Substitutions in a nanobody against a Pseudomonadota cytochrome c

This site on a cytochrome c from Pseudomonadota poses a problem of mixed chemistry. Its helices and loops set acidic and basic side chains among small nonpolar ones, so a binder must cover greasy surface without stranding charges away from water. All structures and binding changes here come from a model's assessment of each variant's interface, and none is measured.

Target sequence: MALGALAAQALSSQAHADPAAGRKLVEEVCQQCHGLDGLALEADAPNLAGQNRSYLARQLWAFRAGERQDPKMSPSAVGLSDQDIIDVAEWYSSIDIAVKSPQ

Starting nanobody: QVQLVETGGGLVQPGGSLRLSCTASGFTSNYKLKTWYRQAPGKQRELVAVIIGSRGNTNYTDSVRGRFTISRDNTKNMVYLQMNSLKPEDTAVYYCNVGHADSWGQGTQVTVSS

Co-folded model of the target and the binder:
Amino acid sequence: MALGALAAQALSSQAHADPAAGRKLVEEVCQQCHGLDGLALEADAPNLAGQNRSYLARQLWAFRAGERQDPKMSPSAVGLSDQDIIDVAEWYSSIDIAVKSPQ
Amino acid sequence: QVQLVETGGGLVQPGGSLRLSCTASGFTSNYKLKTWYRQAPGKQRELVAVIIGSRGNTNYTDSVRGRFTISRDNTKNMVYLQMNSLKPEDTAVYYCNVGHADSWGQGTQVTVSS
């Protein structure tokens, strides 16, 4: 039995998001516009609660790379590491939402 | 109301150095994004440097990377830009920002000329 297989699984698990780091970054950088709960506080900011994790990460990468530009999001994104982006995307994407039709 | 005051600009020869300072007052949130922008005559304001989060991650526009260093003192609500190896292309009015994209100070003029 090779111990290497267990180590590979542990390394894969350790590449996962850090919820405490994600929350801290959200509190420091994101919540003023998007809310800690992902319910936007600014009229020109989208709600983020429950959005797909890969979509959130791709948009942050796009802002950081200059492929998507916005006067507020671009400076917020350019300082984020890959791990920061993973942690923030996990925070907002893991918020449970319930939908109520407007009828 | 946020008030931003930039200082430290001046006239310097190519290859010289300047250290810019920014004081922000009226800022009360736990917001941890600090930036420097610059605007040359006839051009749009462009991002120069950012420092973000409690860890203080930094990034720079390519034209200043390796020459400029952003730093901050959160206890004094100050942000700094150390500018080394200055070039004529760095001539601009420099502005700081503390997370309010619509709030700007008067800036500080940096002129690099032989």

Residues are numbered sequentially along each chain, without an antibody numbering scheme. Substitutions are always in the nanobody, and the baseline is the best design so far.

Trial 1. G53E and N59Y alter CDR2, where G53 grazes target L25, E28 and V29, and N59 hydrogen-bonds to the target's V78 backbone. Predicted affinity rises, and this becomes the baseline. Y59 packs against V78, while E53 finds no steady partner. Elsewhere, binder D102 gains a salt bridge to target K72. Covering a valine with a ring plausibly helps, though neither substitution is tested alone.

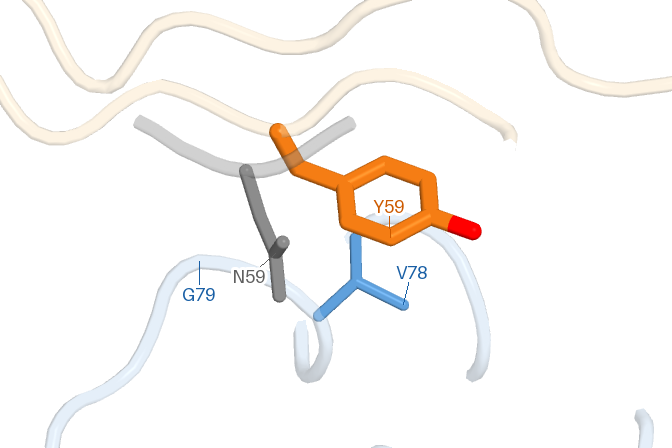
N59Y beside target V78 and G79, with the old side chain gray, the new one orange and target residues blue. In every panel, a dashed line is a polar contact in that particular model; only those that persist from model to model count as bonds in the text.

Trial 2. Y31K changes a CDR1 residue resting on target V29 and Q32. S54Y replaces a hydrogen-bond partner of target E28, and R55Y an arginine that contacts L25 and pairs with D84. The modelled interface deteriorates sharply. No reliable pose emerges, so the cause stays open.

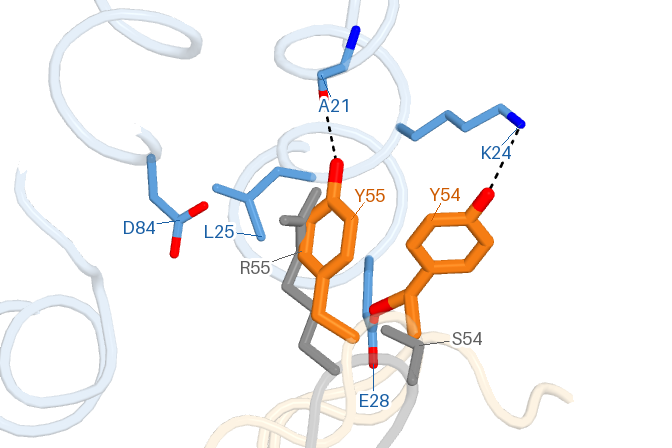
R55Y and S54Y with target A21, K24, L25, E28 and D84.

Trial 3. S54W replaces the serine bonded to target E28, and H100L a CDR3 histidine that touches target Q32 and hydrogen-bonds to E42. The pair ranks far lower in silico. The model cannot place it confidently, leaving no new contacts to interpret.

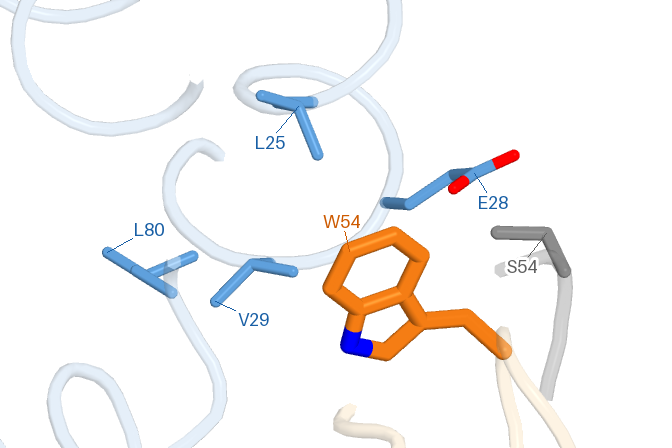
S54W with target L25, E28, V29 and L80.

Trial 4. S54W and H100L return, joined by Y31R at the tyrosine on target V29 and Q32. This variant outperforms the baseline in silico and replaces it. W54 covers target A21, K24 and L25 and hydrogen-bonds to E28 through its backbone. L100 lies against K72 and P75, and R31 against E28. Only Y31R separates this from trial 3, so arginine makes the difference in this background, perhaps by favoring a pose that seats both hydrophobic side chains.

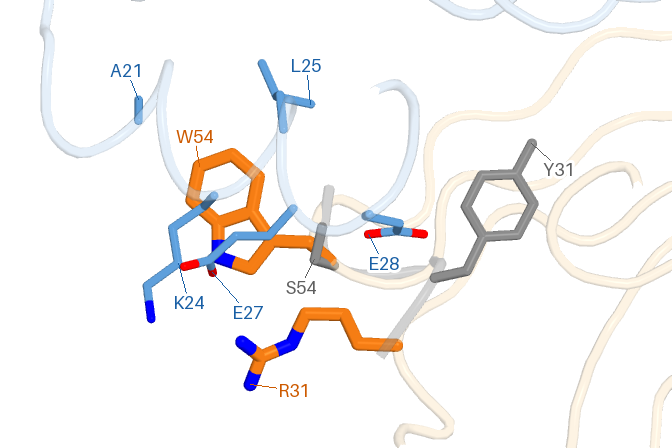
Y31R and S54W with target A21, K24, L25, E27 and E28, the old binder laid onto the new pose.

Trial 5. W54T shrinks the side chain covering target A21, K24 and L25, while Y59D puts an acid in place of the ring on V78. Predicted affinity falls steeply, and the baseline stays. The pose is uncertain, but losing aromatic cover on both patches is a plausible cause.

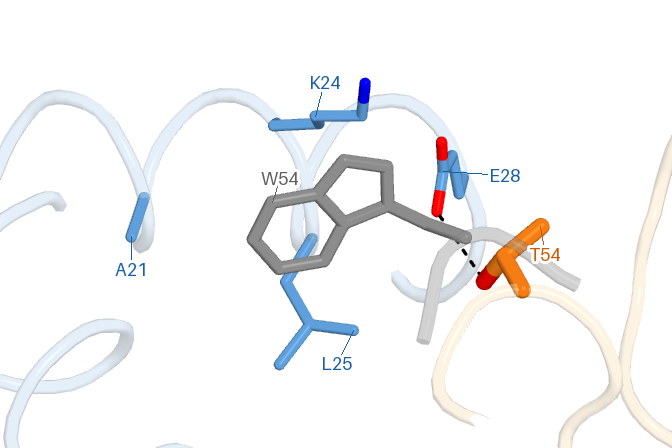
W54T with target A21, K24, L25 and E28.

Trial 6. L33P changes a CDR1 leucine brushing target E28, P75 and S76, and L100Y the leucine on K72 and P75. The variant underperforms badly in silico. The binder shifts, with P33 on P75 and Y100 touching K72 and hydrogen-bonding to S76. These contacts apparently fail to offset others lost, including binder I52 on target V29 and framework L47 on P75.

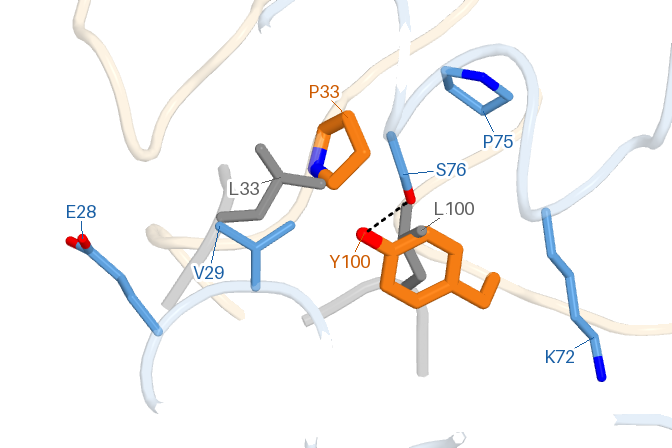
L100Y and L33P with target E28, V29, K72, P75 and S76.

Trial 7. S29F changes a CDR1 serine with no steady target contact, and N57R an asparagine hydrogen-bonded to target D84. The pair is predicted to boost binding and is carried forward. R57 hydrogen-bonds to S81 and forms a salt bridge with D84, which binder R55 relinquishes. F29 stays off the target, making arginine's reach and charge the likelier explanation.

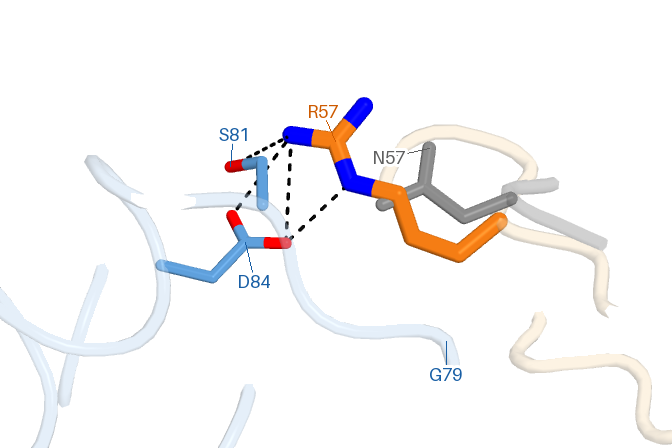
N57R with target G79, S81 and D84.

Trial 8. E53I replaces a residue whose backbone bonds to target E28, R57K the partner of S81 and D84, and Y59F the ring on V78. Predicted affinity drops heavily, and the trial 7 baseline stands. Without a trustworthy pose, the loss cannot be assigned, even though the lysine and phenylalanine look conservative.

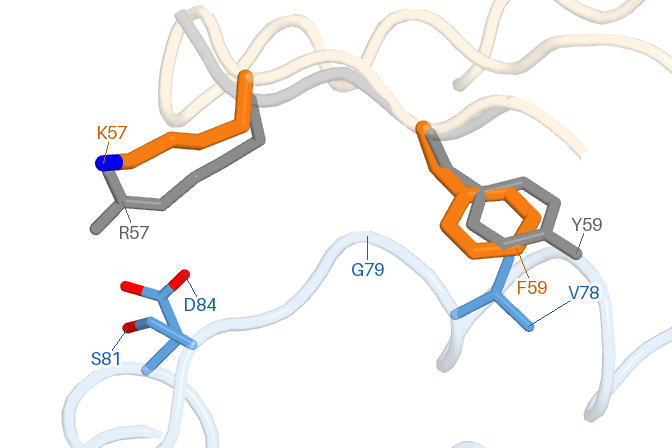
R57K and Y59F with target V78, G79, S81 and D84, the variant laid onto the earlier design's pose.

Trial 9. R31Y and R57N restore starting residues in place of arginines, one near target K24 and the other bound to S81 and D84. L100V shortens the leucine on K72 and P75. The design ranks much lower in silico. Y31 only skims E27 and E28, N57 hydrogen-bonds to G79 and D84, and V100 contacts Q32, C33 and K72. Losing the S81 bond and the cover on P75 may both matter.

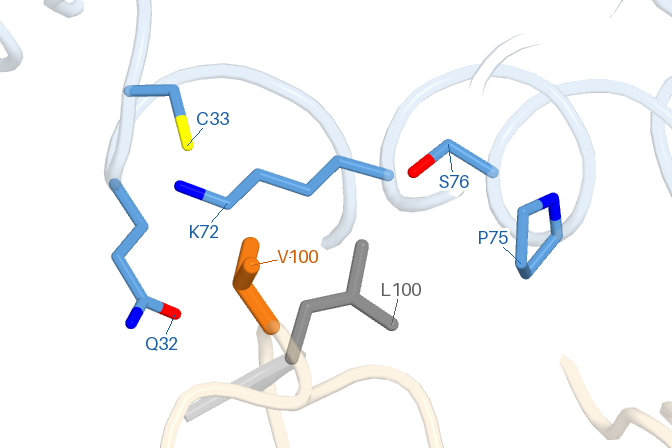
L100V with target Q32, C33, K72, P75 and S76.

Trial 10. R57H replaces the partner of target S81 and D84, and L100M the leucine that packs on K72 and P75 and bonds to K72 through its backbone. Predicted affinity falls, though less than in trial 9. H57 keeps a hydrogen bond to D84 and M100 keeps the packing, which may limit the damage, but the bonds to S81 and K72 disappear.

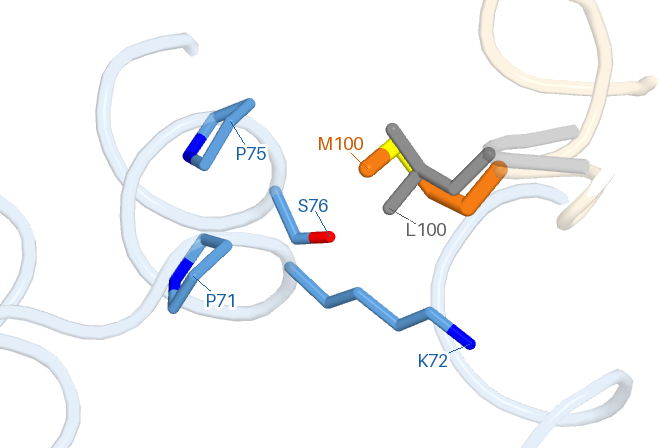
L100M with target P71, K72, P75 and S76.

Trial 11. R57M removes the charge facing target D84, G99P replaces a glycine grazing Q32, and L100F enlarges the residue on K72 and P75. The modelled interface deteriorates greatly. In a shifted pose, M57 and P99 have no steady partners and F100 lies on Q32. Methionine cannot form the salt bridge, and proline may also constrain CDR3 awkwardly.

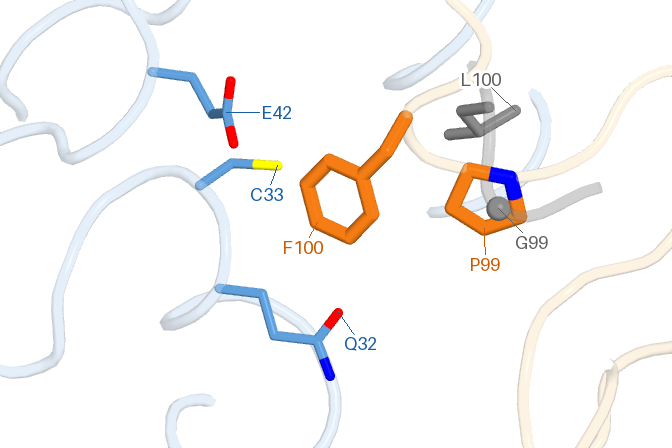
L100F and G99P with target Q32, C33 and E42, the old binder laid onto the new pose.

Trial 12. I52F changes the CDR2 isoleucine on target E28 and V29, and T58M a threonine just reaching G79. Together they are predicted to diminish binding strongly. F52 contacts V29, S76 and G79, M58 makes no steady contact, and binder R57 loses target S81. The ring may disturb the loop's fit.

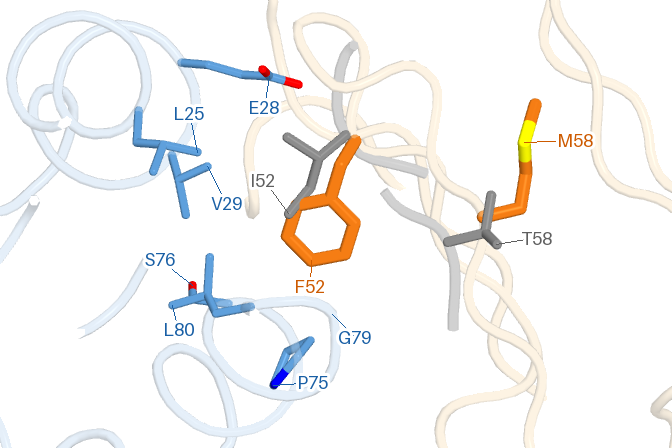
I52F and T58M with target L25, E28, V29, P75, S76, G79 and L80.

Trial 13. R31Y and R57N again remove the arginines near target K24 and D84, now with I52K at the contact with E28 and V29. Predicted affinity plunges, and no dependable pose results. Charge beside V29 could be costly, but the same reversions accompanied a large loss in trial 9.

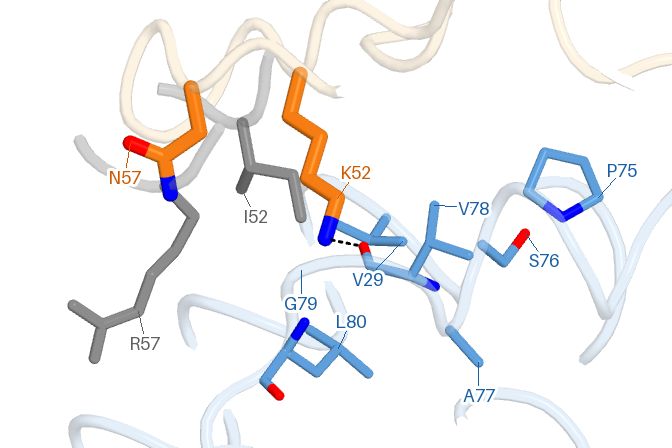
I52K and R57N with target V29, P75, S76, A77, V78, G79 and L80.

Trial 14. R55K changes an arginine now only brushing target A21, and Y59R the tyrosine on V78. The variant falls far below the baseline in silico. K55 has no steady partner, R59 lies against G79, and binder R57 loses target S81. Uncovering V78 probably contributes.

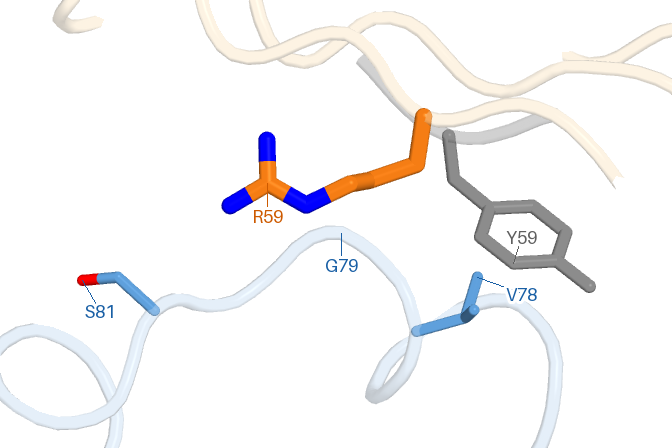
Y59R with target V78, G79 and S81.

Trial 15. L33K replaces the leucine lightly touching target E28, P75 and S76, while D102E lengthens the CDR3 acid paired with K72. The modelled interface worsens substantially. K33 hydrogen-bonds to S76, but E102 loses the salt bridge while remaining near acidic E42, and binder L100 leaves target P75. The acid's length may matter as well as its charge.

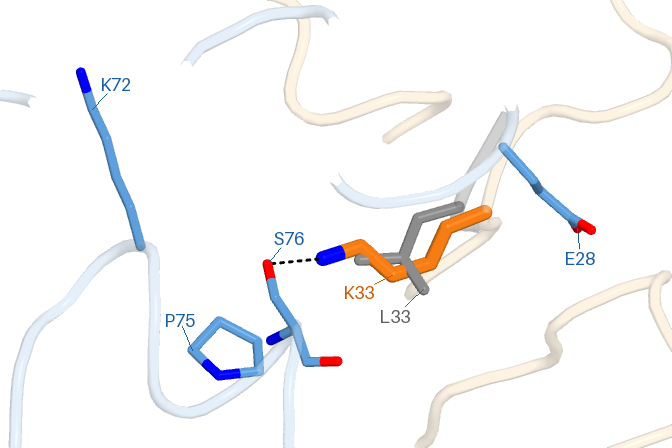
L33K with target E28, K72, P75 and S76.

Trial 16. L33Y enlarges the residue near target E28, P75 and S76, R57D reverses the charge facing D84, and L100I reshapes the contact with K72 and P75. Predicted affinity declines severely. The binder's placement is unresolved, so repulsion between its D57 and target D84 is only a reasonable suspicion.

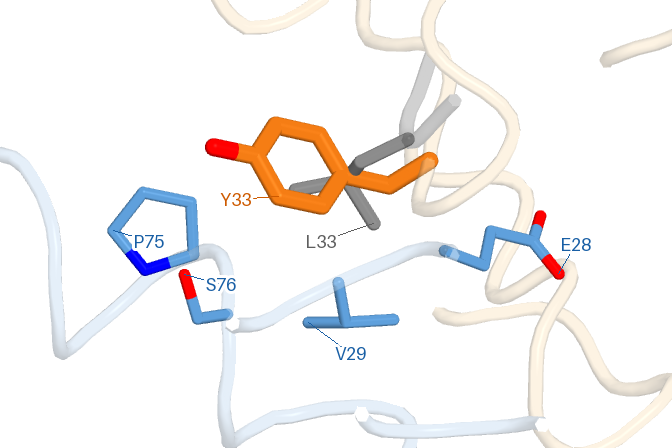
L33Y with target E28, V29, P75 and S76, the variant laid onto the earlier design's pose.

Trial 17. I52H replaces the isoleucine on target E28 and V29, and R55F the arginine grazing A21. The pair underperforms by a wide margin in silico. H52 contacts G79 instead, F55 settles on L25, and binder W54 loses target A21. Giving up nonpolar packing on V29 may outweigh the new contacts.

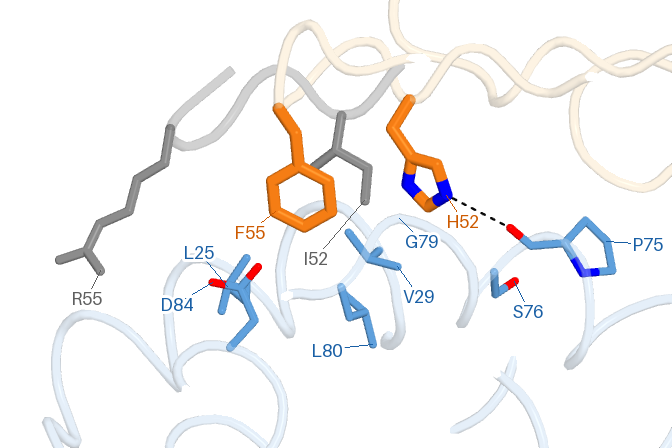
I52H and R55F with target L25, V29, P75, S76, G79, L80 and D84.

Trial 18. I52L swaps the residue on target E28 and V29 for its isomer, and Y59K replaces the ring on V78. They are predicted to diminish binding considerably. L52 contacts L25 and E28 but misses V29, K59 only skims V78 and G79, and binder R57 loses target S81. Poorer cover of both valines is a likely reason.

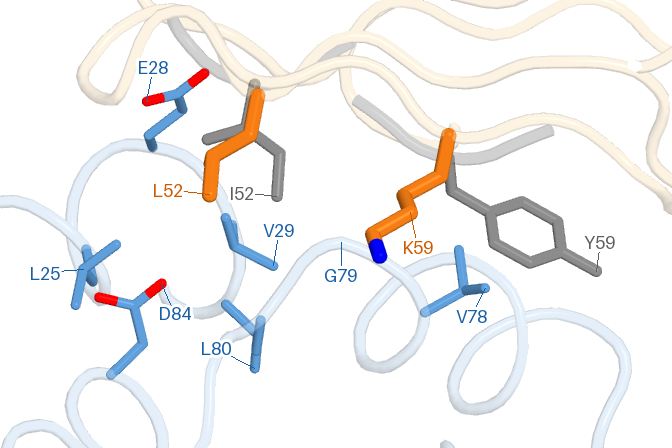
I52L and Y59K with target L25, E28, V29, V78, G79, L80 and D84.

The best design is the trial 7 baseline, carrying S29F, Y31R, G53E, S54W, N57R, N59Y and H100L. It ranks far above the start in silico, with a confidently modelled interface.

Final nanobody: QVQLVETGGGLVQPGGSLRLSCTASGFTFNRKLKTWYRQAPGKQRELVAVIIEWRGRTYYTDSVRGRFTISRDNTKNMVYLQMNSLKPEDTAVYYCNVGLADSWGQGTQVTVSS

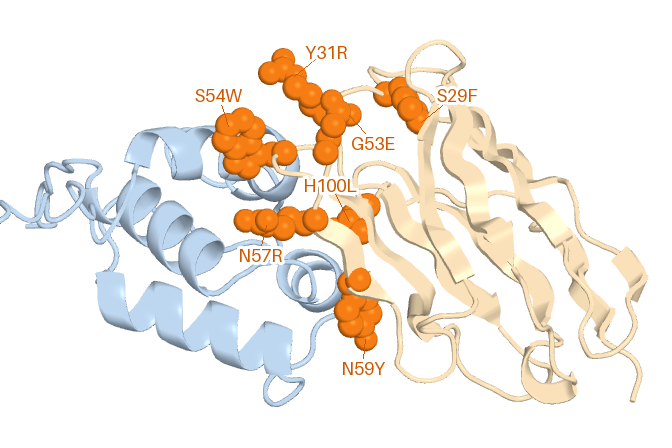
The whole final complex, target pale blue and binder pale orange, with side chains that differ from the start as orange spheres.

The predictions favor nonpolar cover held in place by polar contacts, although grouped substitutions leave most individual preferences inferred. CDR2 carries much of the interface: isoleucine at binder position 52 on target E28 and V29, tryptophan at 54 over A21, K24 and L25, and tyrosine at 59 on V78. The backbones of binder 53 and 54 bond to target E28, and arginine at 57 reaches both S81 and D84. In CDR3, leucine at 100 covers target K72 and P75, assisted at P75 by framework L47, and aspartate at 102 pairs with K72. Arginine at binder 31 is favored alongside W54 and L100, although its final position near target K24 does not explain why.

The predictions discourage charged side chains at binder 52 and 59, replacing the arginine at 57, and a small residue at 54. Even close substitutes at 52, 100 and 102 appear only in variants with lower predicted affinity, as do proline, lysine and tyrosine at 33.